Side-chain choices in an antibody Fv against the Prp protease

A cysteine sits in a helical stretch of the target surface considered here, with a lysine, a leucine and two acidic residues nearby. The target is Prp, the ribosomal processing cysteine protease of Bacillota, and the binder is an antibody Fv. Every structure and binding effect below comes from computation, and none has been measured.

Target sequence: MITVKIERNKDNNIIAFWAQGHAEYAPYGEDIICAAISAILQTAVFGLQEYLELKPDVSTDDGWLNCRLQSKLACDQEVKAILETMLVGLKETAKAYSDYIKIEEV

Starting Fv: VH: QVQLVQSGAEVKKPGASVKVSCKASGYTYKYQFINWMRQAPGQGLEWMGWIYVRAGTTTYADKFQGRVTFTLDTSISTAYMELSRLRSDDTAVYYCARDTGEDWNISALAIWGQGTLVTVSS VL: DVVMTQSPLSLPVTLGQPASISCRSSQSLRFGPDVSFLHWYLQKPGQSPQLLIYEASNRASGVPDRFSGSGSGTDFTLKISRVEAEDVGVYYCMQDLESPDTFGQGTKLEIK

Modelled complex:
Amino acid sequence: MITVKIERNKDNNIIAFWAQGHAEYAPYGEDIICAAISAILQTAVFGLQEYLELKPDVSTDDGWLNCRLQSKLACDQEVKAILETMLVGLKETAKAYSDYIKIEEV
Amino acid sequence: QVQLVQSGAEVKKPGASVKVSCKASGYTYKYQFINWMRQAPGQGLEWMGWIYVRAGTTTYADKFQGRVTFTLDTSISTAYMELSRLRSDDTAVYYCARDTGEDWNISALAIWGQGTLVTVSS
Amino acid sequence: DVVMTQSPLSLPVTLGQPASISCRSSQSLRFGPDVSFLHWYLQKPGQSPQLLIYEASNRASGVPDRFSGSGSGTDFTLKISRVEAEDVGVYYCMQDLESPDTFGQGTKLEIK
């Protein structure tokens, strides 16, 4: 089971996201699912870095992307658009692979 | 090197308004917040709110909501704080401050203006 | 609002001796796995505040290593390993996790 965690501030803006866990499935199916989630997360990070020229705190933990924004910067409308689009993509992917992906709000 | 230079001391009567300027010199990043604080004589620091430089978006502490307005003139790198309907307990040193802008993940106020004394007396 | 409580409010110290200042918040300042939004400032007599410690334990640029910060959640400590004459002033802790940002009452450090 791959879990993607989403953290929001009091204004309900996304300020952090990370993934953890591994599929308890044959490696054959796992590669496709991991690739899909990784691409969505990386695209959001590159949107923040390359398009908006922001410097989010980005790290890798257990091979998974971890990204954090300063809470008040999340009020920027372009930041909101990138991160909410990321979440839409994650949710649609989780519907397609519901036995392997879980999205959690923390 | 980045500095915040504030406007000079002001003496006002109750009921008037005051507008304090805060001019940035040196390089600044577009993803920065200008915070405003005040300090009454012999008292501690009190946060009034911030303005987000890129969008002009403001947040005001509830105590000042309806009396304070933060604005920007980005063409001269200057932020303004206007406080209206002044009363004697608004007498304080008013400060602007910001983060460094070099590491946007660090929100702590690394750069402070010199302060502006506003005296409200009848 | 998050209430920040400092102790002591007055701290007379002999030159060369250690000093310790406590700051407690009315709710957790922890954000995510590793960050607490708690900062320490020093206001020297007649000056603007200056940043000493950010995010509980990180020294700001140019701050001597005799200053250190520790703690997480609700309980934080600023320590000075050996107090010097230039350390005189009022120390404030400050949180910026929850709006409105709030400061402690201040701790006046003076040489006795």
């Amino acid at each position: 089971m791959i879990t993607v965690k989403i953290e929001r501030n009091k204004d309900n803006n996304i300020i952090a996201f990370w993934a953890q866990g591994h599929a308890e499935y044959a490696p054959y199916g796992e590669d496709i699912i991991c690739a899909a989630i990784s691409a969505i997360l990386q695209t959001a990070v590159f949107g923040l870095q390359e398009y908006l020229e922001l410097k989010p705190d980005v790290s890798t933990d257990d091979g998974w992307l971890n990204c954090r924004l300063q809470s008040k910067l999340a009020c920027d409308q372009e930041v909101k658009a990138i991160l909410e689009t990321m979440l839409v993509g994650l949710k649609e992917t989780a519907k397609a692979y519901s036995d392997y992906i879980k999205i959690e709000e923390v | 090197q980045v500095q915040l230079v504030q406007s000079g001391a002001e003496v006002k009567k109750p009921g008037a308004s005051v507008k304090v300027s805060c001019k940035a010199s040196g390089y600044t990043y577009k993803y920065q917040f200008i915070n405003w604080m005040r300090q009454a004589p012999g008292q501690g620091l009190e946060w009034m709110g911030w303005i987000y430089v890129r969008a002009g978006t403001t947040t005001y502490a509830d105590k000042f909501q309806g009396r304070v307005t933060f604005t920007l003139d980005t063409s001269i790198s200057t932020a303004y704080m206007e406080l209206s309907r002044l009363r004697s307990d608004d007498t304080a040193v008013y400060y602007c401050a910001r983060d460094t802008g070099e590491d946007w993940n660090i929100s702590a106020l690394a750069i402070w203006g010199q302060g502006t004394l506003v005296t409200v007396s009848s | 609002d998050v209430v920040m409580t400092q102790s002591p409010l007055s701290l007379p110290v002999t030159l060369g001796q250690p000093a310790s200042i406590s700051c407690r918040s009315s709710q957790s300042l922890r954000f995510g796995p590793d960050v607490s939004f708690l900062h320490w400032y020093l206001q020297k007599p007649g000056q603007s505040p200056q940043l000493l410690i950010y995010e509980a334990s990180n020294r700001a640029s140019g701050v001597p290593d005799r200053f250190s910060g520790s703690g997480s959640g609700t309980d934080f400590t600023l320590k000075i390993s050996r107090v010097e004459a230039e350390d005189v002033g009022v120390y404030y802790c400050m949180q910026d996790l929850e709006s409105p940002d709030t400061f402690g009452q201040g701790t006046k450090l003076e040489i006795k």

Numbering runs sequentially along each chain. Binder residues are labelled VH or VL, and unlabelled residues belong to Prp. Each step is made from, and compared with, the parent sequence, meaning the best design so far.

1. With VH Tyr52→Lys, predicted binding is weaker. In the parent sequence, this CDR-H2 tyrosine lies against Leu73 and Asp76 and hydrogen-bonds to the latter. Lysine looks like a natural partner for aspartate, but the variant cannot be placed reliably, so the cause is unclear. Tyrosine stays.

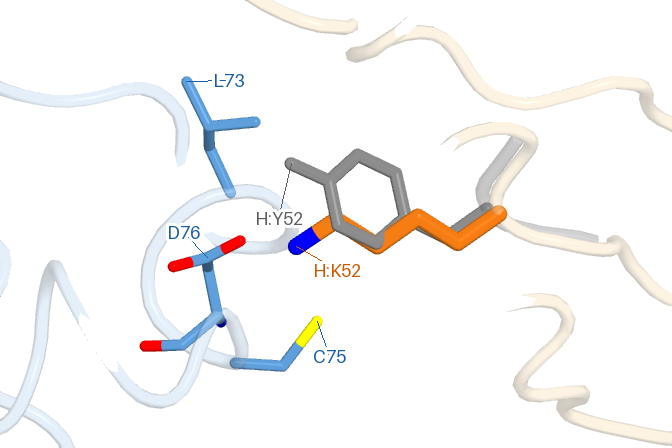
VH Tyr52→Lys laid onto the parent pose near Leu73, Cys75 and Asp76, with the old side chain gray, the new one orange and target residues blue. Each close-up shows one of several predicted models, with close polar atoms joined by dashes; some don't hold up in repeat predictions, and the text doesn't count them.

2. VH Glu102→Gln, Asn105→Arg and Ser107→Tyr together leave computed binding about level. In CDR-H3, arginine gives up the asparagine's contact with Asp57 and its hydrogen bond to the Lys55 backbone. Tyrosine touches Gln70 as serine did, and glutamine makes no lasting contact. A new salt bridge from VH Asp99 to Lys72 may offset the losses. None is kept.

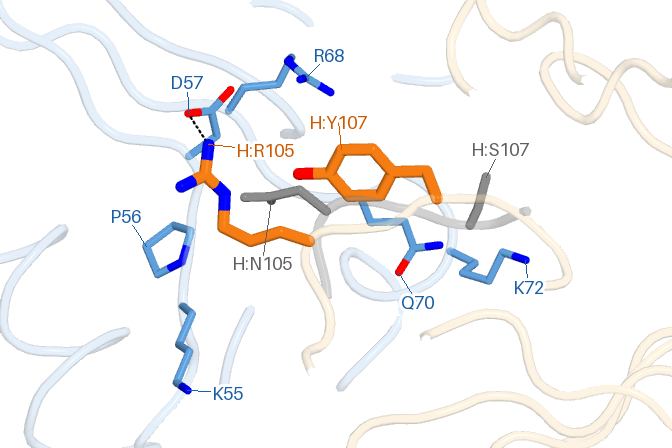
VH Asn105→Arg and Ser107→Tyr near Lys55, Asp57 and Gln70.

3. VH Phe33→Val is predicted to diminish binding sharply. This CDR-H1 ring rests on Lys72 and Leu73. Valine is also hydrophobic but probably too short to cover them, although there is no dependable pose to confirm this. Phenylalanine remains.

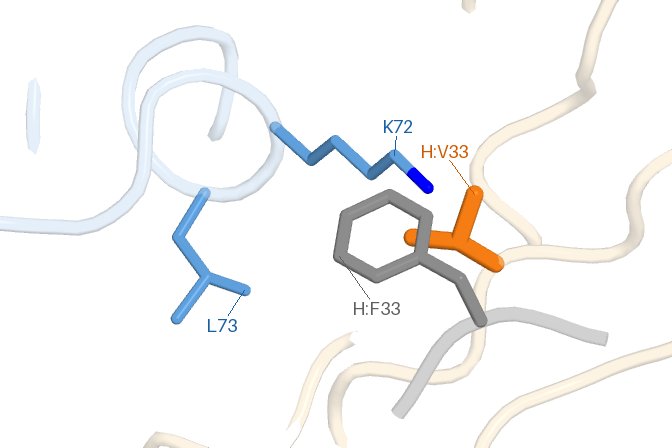
VH Phe33→Val beside Lys72 and Leu73.

4. VH Tyr31→Ile is predicted to be tolerated, with no clear gain. The CDR-H1 tyrosine contacts Leu52 and Leu54 and hydrogen-bonds to the Leu52 backbone, while isoleucine retains only Leu54. As the Fv shifts, VH Trp104 loses some packing, but VH Lys30 bonds to the Tyr51 backbone and VL Phe37 meets Gln70. The parent sequence stands.

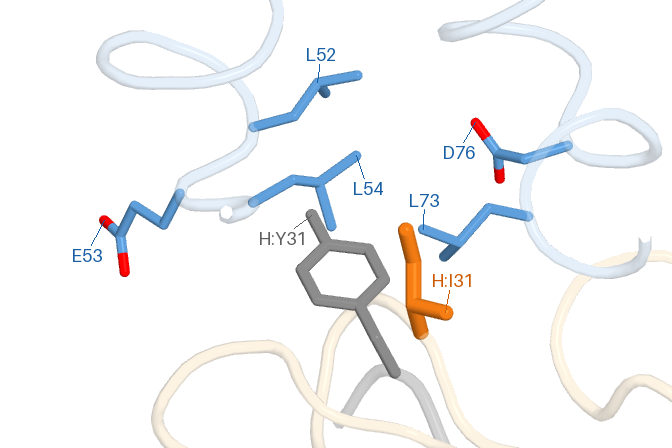
VH Tyr31→Ile near Leu52, Glu53 and Leu54.

5. Computed binding hardly moves with VH Tyr52→Asn. In a shifted pose, the amide hydrogen-bonds to Asp76 and Glu78, and VH Trp50 takes over contact with Leu73. This may balance losses that include the VH Arg54 salt bridge to Asp76. The mutation is not carried forward.

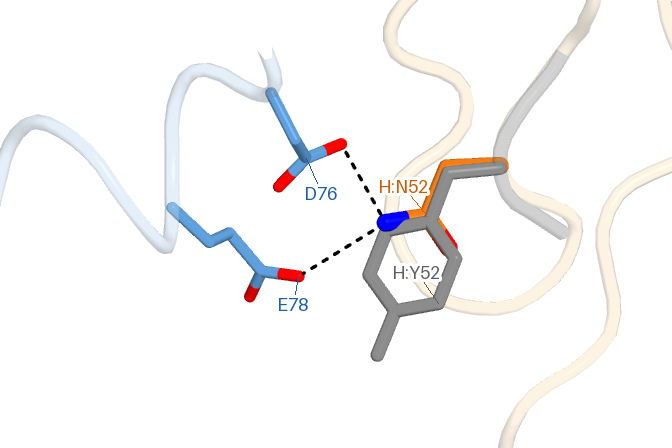
VH Tyr52→Asn near Asp76 and Glu78, with the old binder laid onto the new pose.

6. For VH Tyr31→Leu, Asn35→Ile and Tyr52→Arg, the predicted effect is neutral. The pose shifts, leucine contacts Glu53 and Leu54, and isoleucine has no steady partner. The new arginine pairs with Asp76 and Glu78 while VH Arg54 loses Asp76, suggesting that the added charge partly just redistributes salt bridges. The set is left behind.

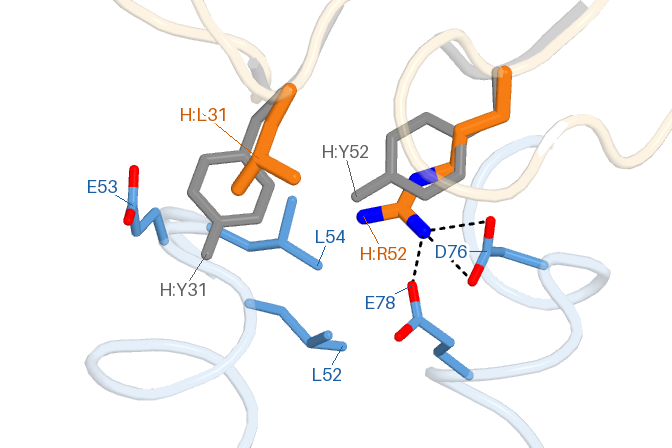
VH Tyr52→Arg and Tyr31→Leu near Glu53, Leu54, Asp76 and Glu78, with the old binder laid onto the new pose.

7. Combining VH Tyr52→Ala, VH Trp104→Leu and VL Gly32→Phe makes predicted binding much weaker. The parent's CDR-H3 tryptophan spans Leu54, Lys55, Pro56, Leu69, Gln70 and Leu73, while the CDR-L1 glycine only grazes Glu7 and Arg68. With two rings removed, another added and no trustworthy pose, no single mutation can be blamed. All are dropped.

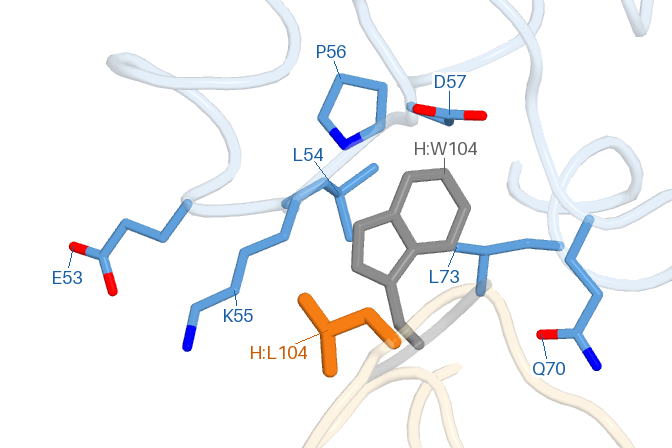
VH Trp104→Leu laid onto the parent pose near Leu54, Lys55, Gln70 and Leu73.

8. VH Phe33→Asp is predicted to be severely damaging. Aspartate could in principle pair with Lys72, but no reliable pose emerges. A plausible reading is that Leu73 and the lysine's hydrocarbon stem suit a broad nonpolar partner. The parent sequence is unchanged.

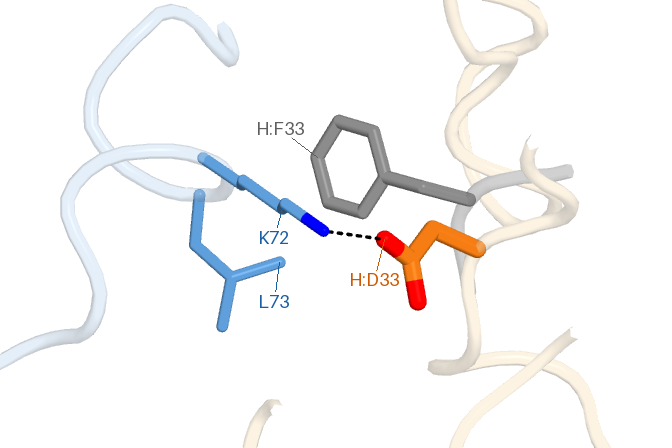
VH Phe33→Asp beside Lys72 and Leu73.

9. VH Tyr29→Trp, VH Tyr31→Asn and VL Phe31→Glu yield about the same predicted binding. Tryptophan has no steady contact, while asparagine keeps Leu54 and bonds to the backbone of Glu53 instead of Leu52. Glutamate preserves the ring's Ile15 contact and adds a hydrogen bond to Ser71, but Asp76 loses its polar links to VH Tyr52 and VH Arg54. Nothing is retained.

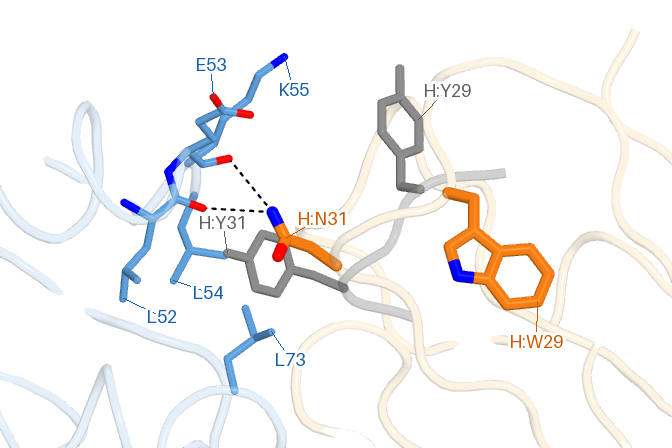
VH Tyr31→Asn and Tyr29→Trp near Leu52, Glu53, Leu54 and Lys55.

10. VH Tyr52→Leu is predicted to be tolerated without improving anything overall. Leucine still touches Asp76 but cannot hydrogen-bond through its side chain, and a shift brings VH Trp50 onto Cys75. The tyrosine's hydrogen bond therefore seems dispensable here, though tyrosine stays in the parent sequence.

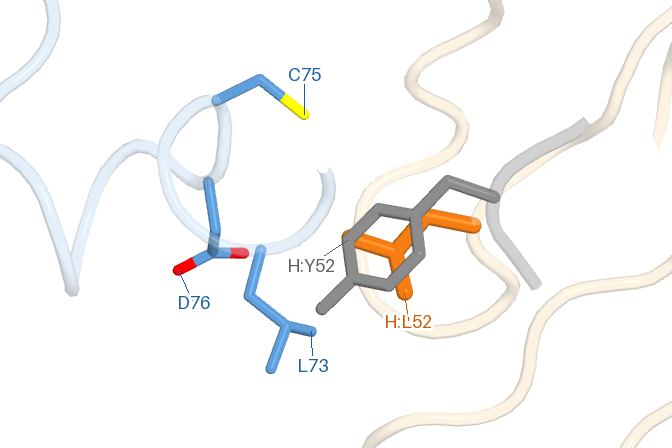
VH Tyr52→Leu near Leu73, Cys75 and Asp76.

11. With VH Trp104→Ile, computed binding goes up. Of the tryptophan's broad footprint and its hydrogen bond to the Lys55 backbone, only contact with Leu54 survives. However, the Fv resettles: VH Tyr31 leaves Leu52, VH Phe33 and VH Trp50 reach Cys75, and VH Lys30 pairs with Glu78. Isoleucine may permit a better overall fit, and this variant becomes the parent sequence.

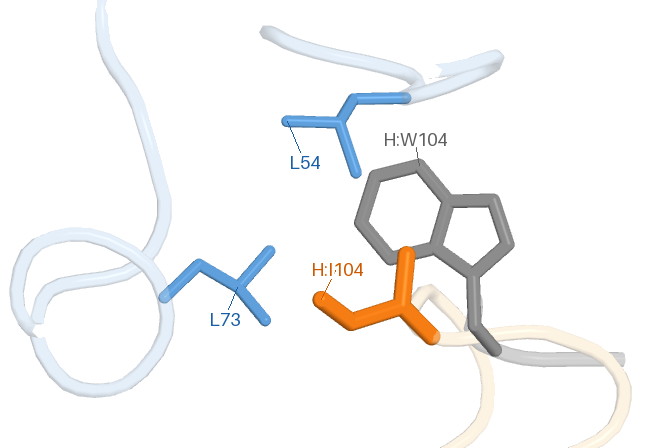
VH Trp104→Ile near Leu54 and Leu73, with the old binder laid onto the new pose.

12. VH Arg54→Lys, VH Asp99→Pro and VL Gly32→Ser are jointly predicted to boost binding. Lysine keeps the arginine's salt bridges to Asp76 and Glu78, now leaning on Asp76. Like their predecessors, proline has no steady contact and serine only brushes Asp57. VH Tyr31 regains its Leu52 backbone bond and meets Leu73, and VH Ile104 reaches Lys55, while VH Lys30 releases Glu78 and VH Asn105 releases Lys55. Credit cannot be divided, and all three carry forward.

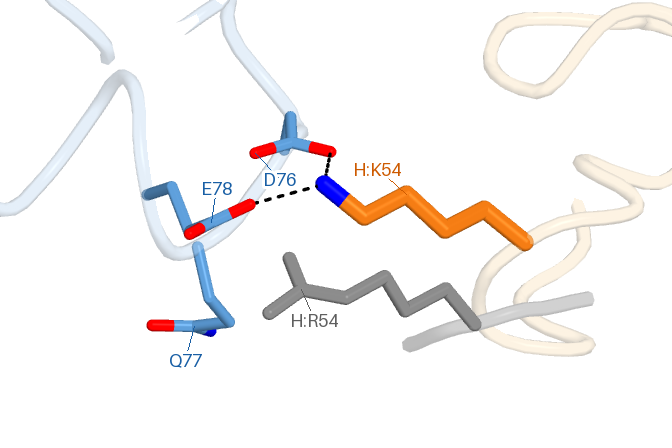
VH Arg54→Lys near Asp76, Gln77 and Glu78.

13. The predicted effect of VH Ala55→Asp is positive. This CDR-H2 alanine has no stable contact, and aspartate merely skims Gln77, while nearby VH Thr57 gains contact with Cys75. A small loop adjustment is possible, but the aspartate's own contacts do not explain the gain. It joins the parent sequence.

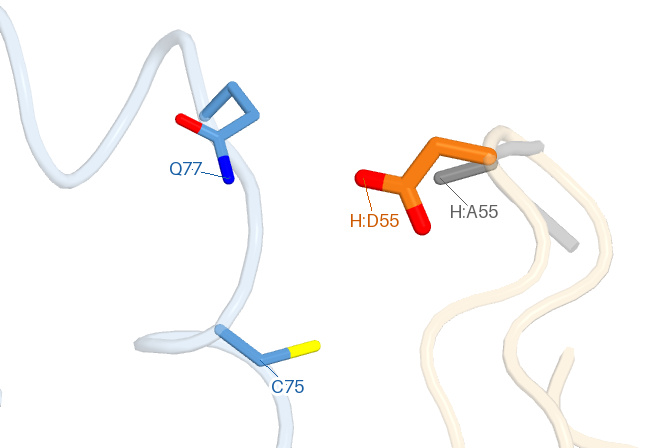
VH Ala55→Asp near Cys75 and Gln77.

14. With VH Phe33→Ala, Tyr52→Asn and Asn105→Trp, computed binding goes down steeply. In the parent sequence, the two rings cover Lys72, Leu73, Cys75 and Asp76, and the VH Asn105 backbone bonds to Gln70. The variant has no reliable pose. Steps 3 and 8 make losing phenylalanine the leading suspect, but the other mutations may contribute. None is adopted.

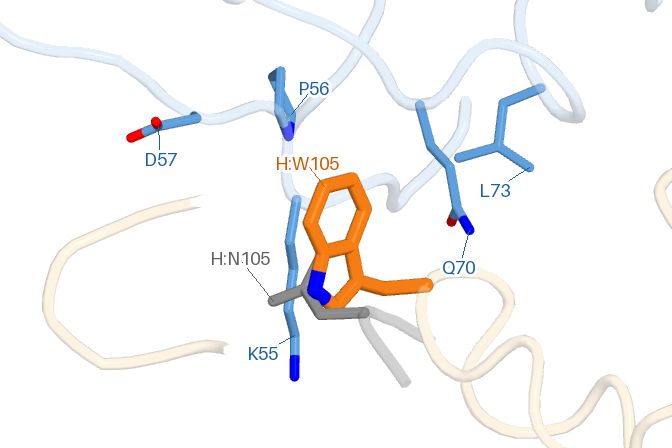
VH Asn105→Trp near Lys55, Asp57 and Gln70.

15. VL Phe31→Tyr, Ser32→Asn and Phe37→His have a strongly negative predicted effect. In the parent's CDR-L1, VL Phe31 now lies across Asp57, Arg68, Leu69 and Gln70. Tyrosine hydrogen-bonds to the Leu69 backbone but packs only against Arg68 and Gln70. Histidine scarcely reaches Gln70, where VL Phe37 rested, and asparagine remains peripheral. Reduced packing may be responsible, though no mutation is isolated. The set is discarded.

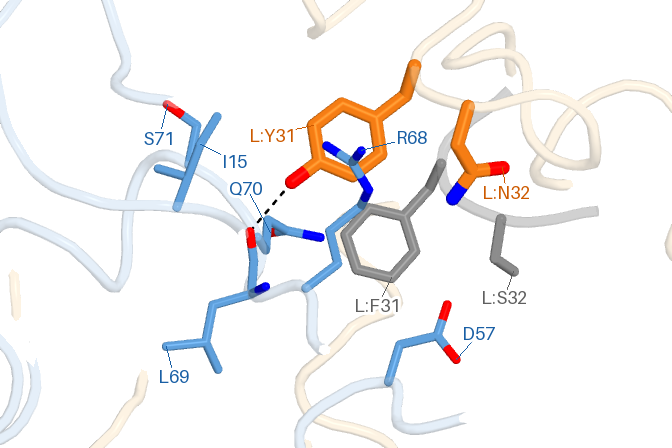
VL Phe31→Tyr and Ser32→Asn near Asp57, Arg68, Leu69 and Gln70.

16. VH Phe33→Asn leaves predicted binding far weaker. Where the ring covers Lys72, Leu73 and Cys75, asparagine only grazes Lys72, and VH Thr57 also loses Cys75. New links from VL Asp101 to Lys72 and from VH Asn105 to Lys55 apparently cannot replace that packing. Phenylalanine is retained.

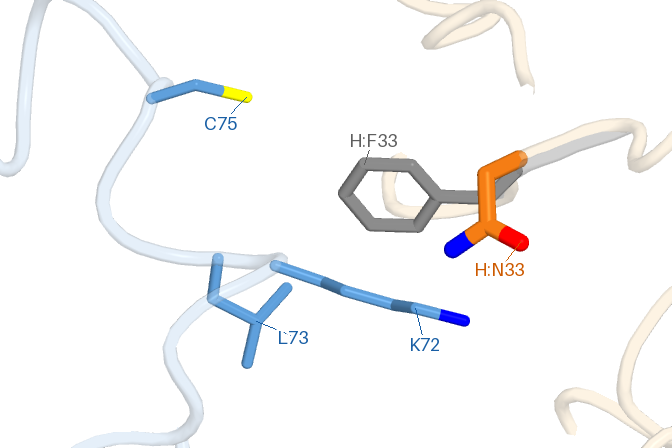
VH Phe33→Asn near Lys72, Leu73 and Cys75.

The best design overall comes from step 13, and its predicted binding is much stronger than that of the starting Fv. It carries VH Arg54→Lys, Ala55→Asp, Asp99→Pro and Trp104→Ile, plus VL Gly32→Ser.

Final Fv: VH: QVQLVQSGAEVKKPGASVKVSCKASGYTYKYQFINWMRQAPGQGLEWMGWIYVKDGTTTYADKFQGRVTFTLDTSISTAYMELSRLRSDDTAVYYCARPTGEDINISALAIWGQGTLVTVSS VL: DVVMTQSPLSLPVTLGQPASISCRSSQSLRFSPDVSFLHWYLQKPGQSPQLLIYEASNRASGVPDRFSGSGSGTDFTLKISRVEAEDVGVYYCMQDLESPDTFGQGTKLEIK

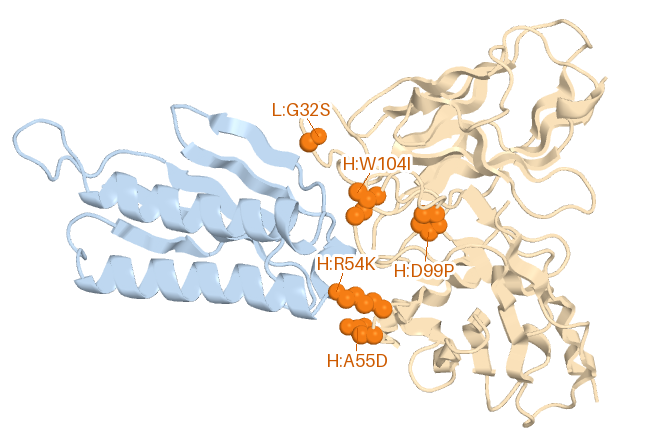
The final complex, with Prp pale blue, the Fv pale orange and side chains that differ from the start as orange spheres.

The predictions most clearly favor phenylalanine at VH 33, covering Lys72, Leu73 and Cys75 with VH Trp50 alongside. Around this core, the favored design has a positive side chain at VH 54 for Asp76 and Glu78, aspartate at VH 55, and compact, hydrophobic isoleucine rather than tryptophan at VH 104 against Leu54 and Lys55. Phenylalanines at VL 31 and VL 37 cover the region around Gln70. VH 31 and VH 52 appear more forgiving, accepting several polar or aliphatic replacements in the starting background.

The predictions argue against small or polar residues at VH 33, lysine at VH 52, and making both light-chain rings more polar as in step 15. They also caution against trading an aromatic ring for a charge simply because the opposite charge lies nearby on Prp.